How does a binder cover greasy side chains that lie right beside charged ones? This site on a HEAT repeat domain-containing protein from Bacteroidota mixes leucine, valine and proline with acidic and amide groups, mostly along helices. The binder is a nanobody, numbered sequentially rather than by an antibody scheme. All structures and outcomes here are computed, and none is measured.

Target sequence: MDLRERLSDRIHIEDIHEILRYVQGSQKRKSELYGLIFDPDETIGYQALWACSHFSADENKWLYDKQDELINEILVCKHPGKRRLLLNLLLRQPQANPPRVDFLNFCLDRMLSAKELPGVQTLCMKLGYELCRPIPELLQEYKTLLDLAEPDLLQISLRTVRKNILKKIR

Starting nanobody: QLQLVESGGGLVQAGGSLRLSCTASGSIKSGGWFRQGPGKEREFVASIYSFSDETYYADSVKGRFTISRDNAKNTLYLQMNSLKSEDTAVYYCAASRRSFAISRFPHWGKGTRVTVSS

The predicted pose of the binder on its target:
């Protein structure tokens, strides 16, 4: 299979399943698919990322050492849909302790930004929790941010995520 | 209100060094340096955070500038080496009582001028 050529055209979920079967168990093929996330053609990059987002829990462990590169792309990416998929992919990973400050600041800045899509806001709020929770000082500051946020000004999905996280911090 | 006072600015020849200090009126957990050159927008220079040993630098100063802190004195420093004419700017200290900075630091100094002559 020529992955780059295949990802140049619109794909569907059936194509993703075929791509996942093709790369399963092969470090070389997984590396090729992963590298296409960073292709200059945004269609190829987005669709490669969409395929990686469907890795099984076991295959997803292969991405655990790619976190810095994925974070770097989140910070510079201008495509809202790609950024959302990158954030979702990182949420499936164990987080660094201590967290990267630039990524923590990004998440905390965007989780309450009305300029962001609701999906990006909710993922940033969830990641903010995961990044802060291993460090008691950070977690307490994070809790204060959520407590001070006015629930009636939040989008419904974000309000639910805030409520669920605050229950965990009790 | 947290107050920030910069010092150490001045005239220096290209290739020279200068150390900026920023003294806070109280405890800070995160801070940074920013600069505004003639006719330019304010830009990020360096930052430092209490929960991490990591420091962050703009690409244009990486390897030449070093940010540091002295918690006992509530002071941030910026050591500037190998200065170039493009480093000429007003340098601003910024800080927060929080371990992170959302959007930007909430407290700012009035700035100290650095002029790099050829």
């Amino acid at each position: 299979m020529d992955l780059r050529e295949r990802l140049s055209d619109r794909i569907h979920i059936e194509d993703i399943h075929e791509i996942l079967r093709y790369v399963q168990g092969s470090q070389k093929r997984k590396s090729e698919l992963y590298g296409l996330i960073f292709d200059p053609d945004e269609t190829i990059g987005y669709q490669a990322l969409w395929a990686c987002s469907h890795f099984s829990a076991d295959e997803n462990k292969w991405l655990y050492d790619k976190q810095d590169e994925l974070i770097n792309e989140i910070l510079v990416c201008k495509h809202p849909g790609k950024r959302r998929l990158l954030l979702n992919l990182l949420l499936r990973q164990p987080q660094a302790n201590p967290p990267r400050v630039d990524f923590l600041n990004f998440c905390l800045d965007r989780m309450l930004s009305a300029k962001e899509l609701p999906g990006v806001q909710t993922l940033c709020m969830k990641l903010g929790y995961e990044l802060c929770r291993p460090i008691p000082e950070l977690l307490q500051e994070y809790k204060t941010l959520l407590d001070l946020a006015e629930p009636d000004l939040l989008q419904i999905s974000l309000r639910t995520v805030r409520k669920n996280i605050l229950k965990k911090i009790r | 209100q947290l107050q920030l006072v910069e010092s150490g600015g001045g005239l220096v020849q290209a290739g020279g060094s200068l150390r900026l200090s920023c003294t806070a009126s109280g405890s800070i957990k995160s801070g940074g340096w920013f600069r505004q050159g003639p006719g330019k927008e304010r830009e990020f220079v360096a930052s430092i955070y209490s929960f991490s040993d990591e420091t962050y630098y703009a690409d244009s100063v990486k390897g030449r500038f070093t940010i540091s802190r002295d918690n006992a004195k509530n002071t941030l420093y910026l050591q500037m080496n190998s200065l170039k004419s493009e480093d000429t700017a007003v340098y601003y200290c910024a800080a927060s009582r929080r371990s992170f900075a959302i959007s930007r630091f909430p407290h700012w100094g009035k700035g100290t001028r650095v002029t790099v002559s050829s």

Each candidate is compared with the parent sequence, the best design so far, and every swap is in the binder.

Binder Y56 lies against target V101 and D102 and hydrogen-bonds to the V101 backbone, while binder S99 hydrogen-bonds to target E137 and E141. What do Y56R and S99T do together?

Result: The candidate comes out behind in the prediction, and neither new residue is reliably placed. Losing the ring or crowding the serine's position could be responsible.

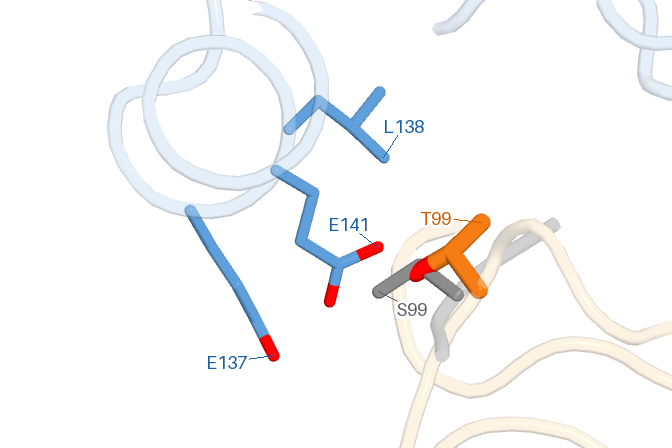
S99T beside target E137, L138 and E141, with the old side chain gray, the new one orange and target residues blue. The close-ups each come from a single predicted structure, whose polar contacts are dashed; some don't hold up in repeat predictions, and the text doesn't count them.

Binder A101 makes a backbone hydrogen bond to target N105. How does A101V fare?

Result: A large predicted gain makes this the parent sequence. The backbone bond persists, and binder F51 now also contacts target I135. Valine adds no contact of its own, so its branched side chain may help by steadying the loop.

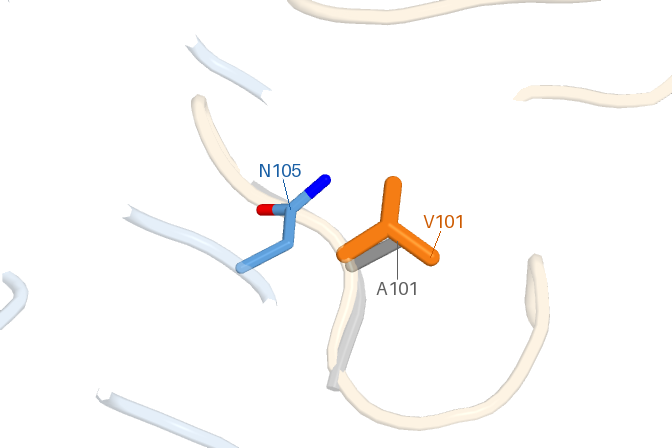
A101V beside target N105.

Binder K29 forms a salt bridge with target E141, binder F100 rests on target L104, L108, E141 and L145, and binder S103 hydrogen-bonds to target D109. What follows from K29S, F100T and S103F?

Result: The modelled interface deteriorates sharply, leaving no dependable pose. Removing both a positive charge and the ring that covers the leucines is probably costly, though the swaps cannot be separated.

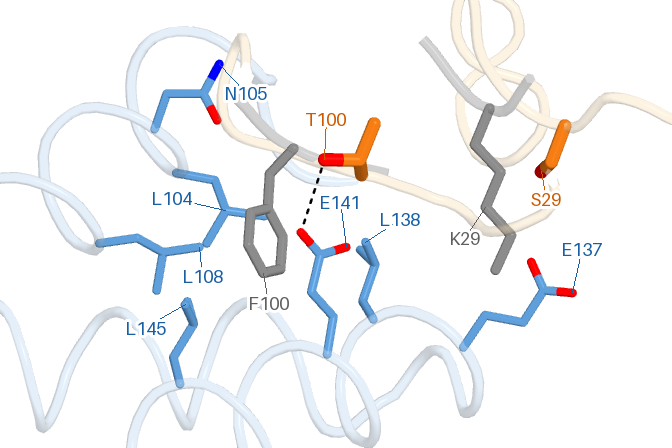
F100T and K29S with target L104, L108, E141 and L145.

Binder K29 pairs with target E141, and binder S52 only grazes target P98, P99 and V101. What about K29R with S52T?

Result: The calculation favors the pair, and both are carried forward. R29 keeps the salt bridge, and T52 settles against target P98. Threonine's extra methyl may suit the proline ring, but arginine's broader charged group could also contribute.

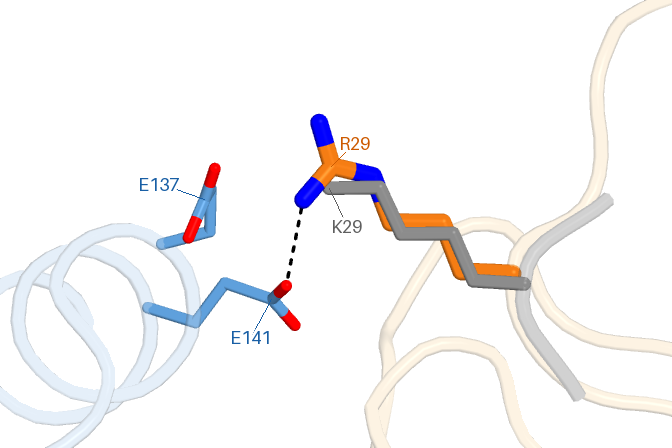
K29R beside target E137 and E141.

Binder T52 now contacts target P98, while binder I102 lies across target L108, D109 and L145. How do T52F and I102Y compare?

Result: They bring a large predicted loss, with neither ring placed confidently. One or both positions may lack room for an aromatic side chain.

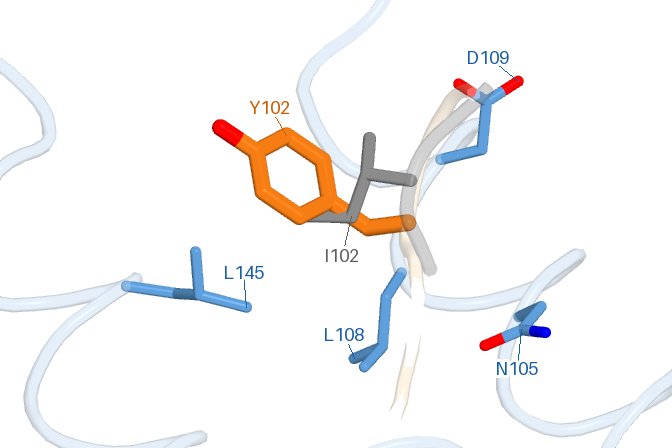
I102Y among target N105, L108, D109 and L145.

Binder V101 bonds through its backbone to target N105, and binder I102 covers target L108, D109 and L145. What happens with V101T and I102D?

Result: The candidate falls far behind in the prediction. Both new residues merely brush target N105, and binder S103 loses its hydrogen bond to target D109. Aspartate is a plausible culprit, since it brings negative charge to a patch of leucines and another aspartate.

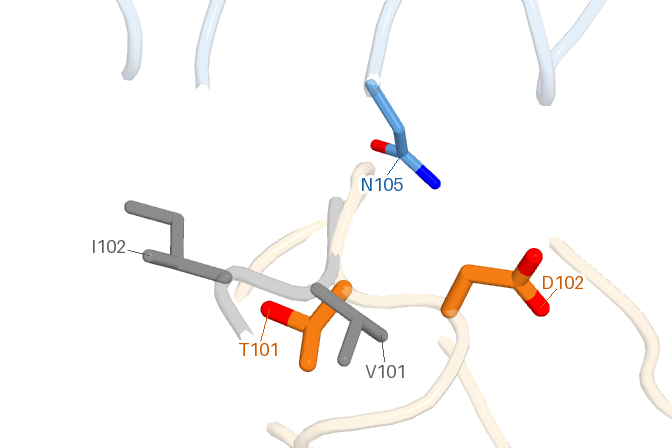
I102D and V101T near target N105, with the old binder overlaid on the new pose.

Binder S99 hydrogen-bonds to target E141 through both side chain and backbone. What does S99V do alone?

Result: It is predicted to be strongly deleterious, and the pose becomes uncertain. Valine has no hydroxyl to offer the glutamate, and its branching, shared with the threonine tried earlier, may fit poorly.

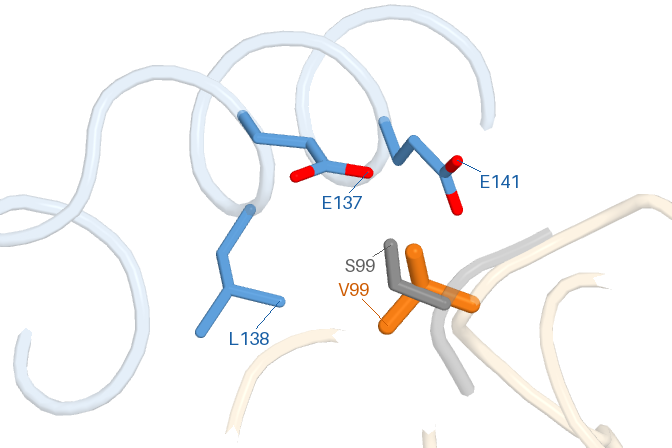
S99V beside target E137, L138 and E141.

Binder F51 nestles among target P99, V101, L104, I135 and L138, and binder I102 meets target L108, D109 and L145. Where do F51Y and I102G lead?

Result: The calculation strongly disfavors them and finds no reliable arrangement. Tyrosine may push a hydroxyl into nonpolar surroundings, while glycine removes a packing side chain. Either could account for the loss.

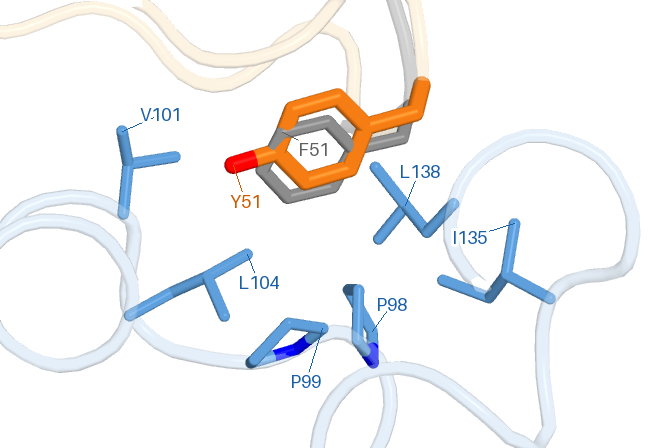
F51Y among target P99, V101, L104, I135 and L138.

Binder F51 fills that same patch, binder V101 bonds to target N105, and binder S103 bonds to target D109. What is the effect of F51M, V101W and S103K?

Result: The predicted loss is large, and the new contacts cannot be assigned. Any attraction between lysine and target D109 is apparently outweighed, perhaps by added bulk or the missing phenyl ring.

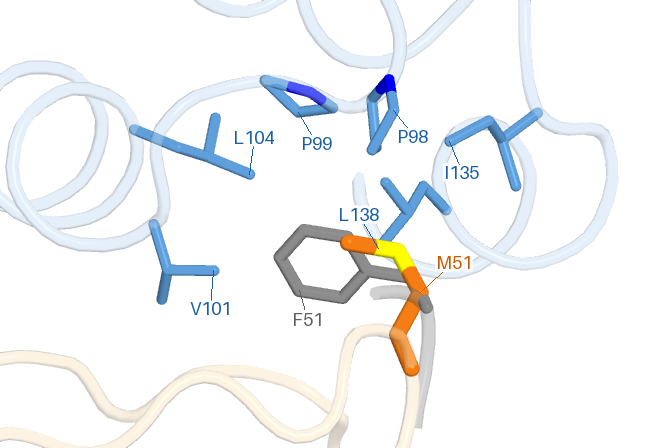
F51M among target P99, V101, L104, I135 and L138.

What if the only swap is S103H, replacing the serine that hydrogen-bonds to target D109?

Result: The modelled interface deteriorates. Histidine makes only glancing contact with D109, suggesting that its larger ring fits awkwardly here and supplies no bond in return.

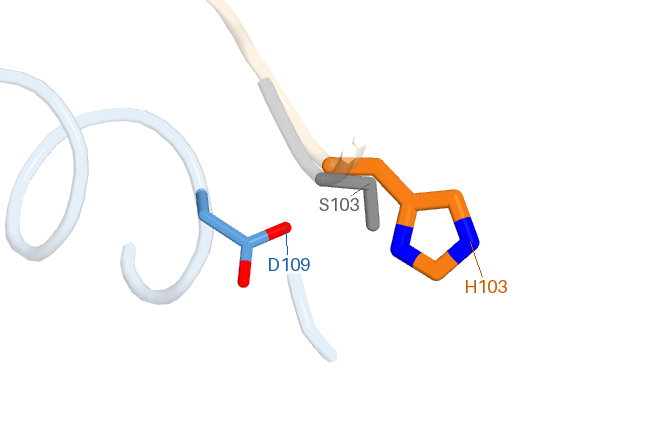
S103H beside target D109.

Binder Y49 leans on target V101, binder T52 sits against target P98, and binder R98 skims target E141 and L145. How do Y49F, T52L and R98T fare?

Result: Together they come out far behind in the prediction, without a trustworthy pose. A hydroxyl disappears at 49, bulk grows at 52, and a positive charge leaves an acidic neighborhood, so the cause is unresolved.

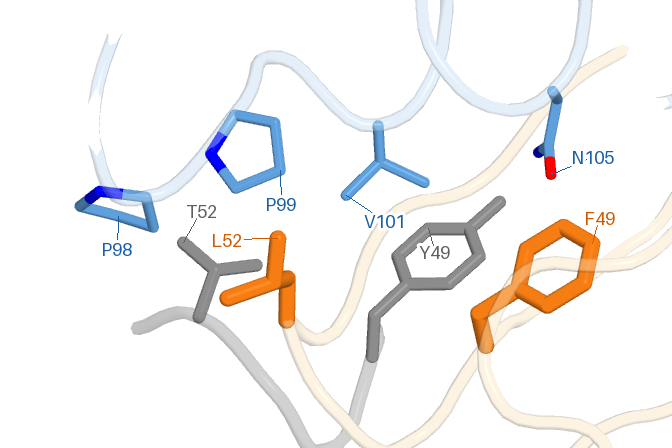
Y49F and T52L with target P98, P99, V101 and N105.

Binder R29 forms a salt bridge with target E141, and binder Y49 contacts target V101. What comes of R29N with Y49E?

Result: The pair is strongly disfavored by the calculation, and neither residue can be placed with confidence. Removing a cation and adding an anion probably suits this acidic surface badly, and the tyrosine ring is lost too.

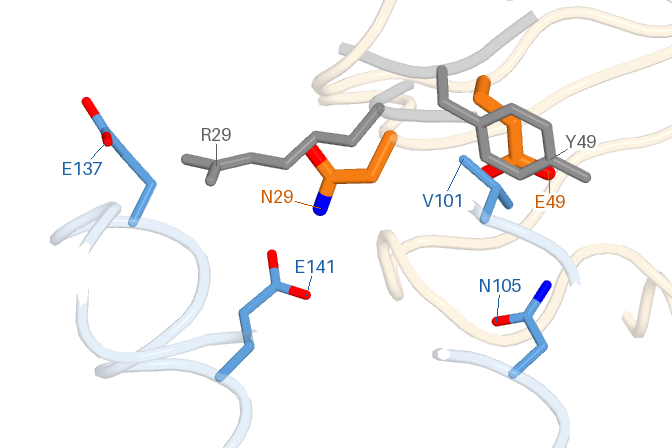
Y49E and R29N with target V101, N105, E137 and E141.

Binder S30 has no lasting target contact, binder I102 covers target L108, D109 and L145, and binder S103 bonds to target D109. What do S30A, I102L and S103G do?

Result: The modelled interface improves, and all three enter the parent sequence. L102 keeps the same partners, A30 still has no steady contact, and G103 only grazes target D109. Binder Y49 gains a hydrogen bond to target N105, while binder Y56 loses its bond to the target V101 backbone. Leucine may fit better, or glycine may relax the loop, but the contacts do not single out a cause.

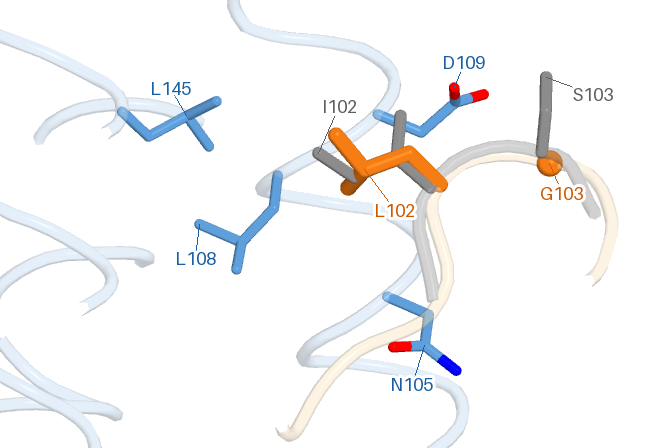
I102L and S103G with target N105, L108, D109 and L145.

Binder R98 lightly touches target E141, L145 and L148, binder L102 rests on target L108, D109 and L145, and binder G103 brushes target D109. How about R98W, L102F and G103F?

Result: These swaps are predicted to be highly deleterious. W98 lies against target E141, T144 and L145, and F102 retains leucine's partners, but F103 finds no steady contact and binder Y49 loses its bond to target N105. The added bulk may shift the binder enough to offset the new packing.

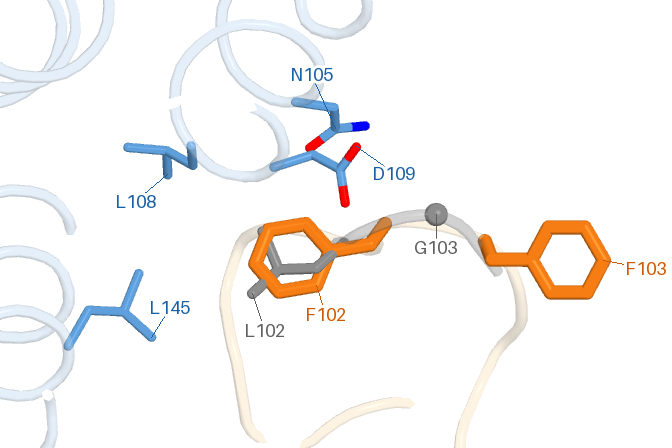
L102F and G103F with target N105, L108, D109 and L145.

Binder Y49 touches target V101 and hydrogen-bonds to target N105, while binder S99 bonds to target E141. What follows from Y49W and S99K?

Result: A large predicted loss leaves the parent sequence in place. The pose is uncertain, but both replacements may be too big to preserve the original hydrogen bonds, despite lysine's complementary charge.

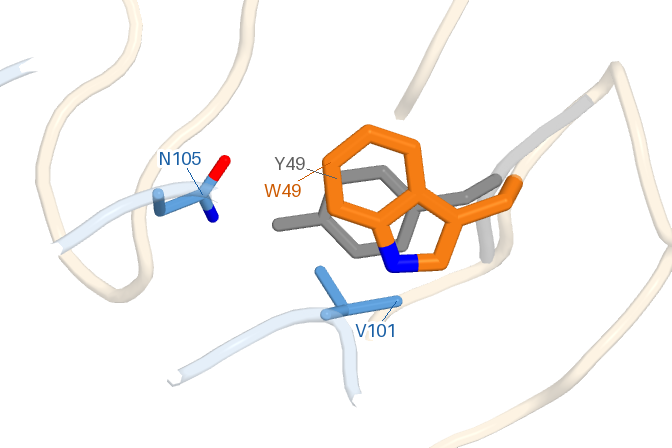
Y49W near target V101 and N105, with the variant overlaid on the earlier design's pose.

The best design overall carries K29R, S30A, S52T, A101V, I102L and S103G. It comes out far ahead of the start in the prediction, with a confidently modelled interface.

Final nanobody: QLQLVESGGGLVQAGGSLRLSCTASGSIRAGGWFRQGPGKEREFVASIYSFTDETYYADSVKGRFTISRDNAKNTLYLQMNSLKSEDTAVYYCAASRRSFVLGRFPHWGKGTRVTVSS

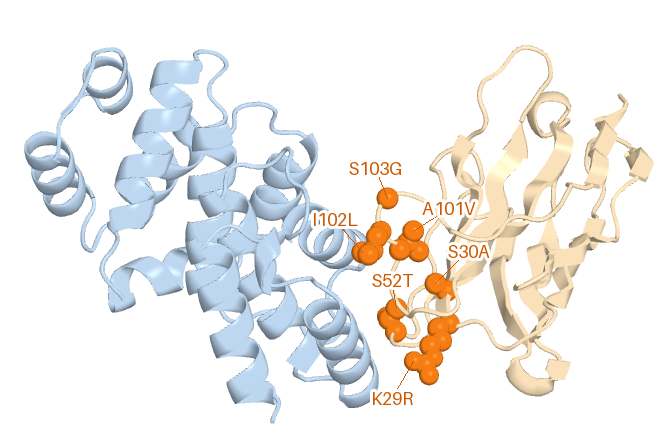
The whole final complex, with the target pale blue, the binder pale orange and side chains that differ from the start as orange spheres.

The predictions favor well-fitted hydrophobic side chains on this target's nonpolar patches. Binder F51 sits among target P99, V101, L104, I135 and L138, while binder F100 and an aliphatic residue at 102 share target L108 and L145. Binder Y49 and Y56 cover target V101, and binder T52 meets target P98.

For the polar groups, they favor a positive residue at binder 29 facing target E137 and E141, serine at binder 99 bonding to target E141, and hydrogen bonds to target N105 from binder Y49 and the backbone at binder 101. Single swaps give the clearest support to valine over alanine at 101, serine over valine at 99, and serine over histidine at 103. Small size seems to matter more at 103 than the bond to target D109.

The calculations disfavor candidates that put bulk at binder 103, add acidic residues, remove the charge at 29, alter the aromatics at 49, 51, 56 or 100, or make 102 aromatic or glycine. Most of these warnings come from combined swaps, so they are less certain for any one position.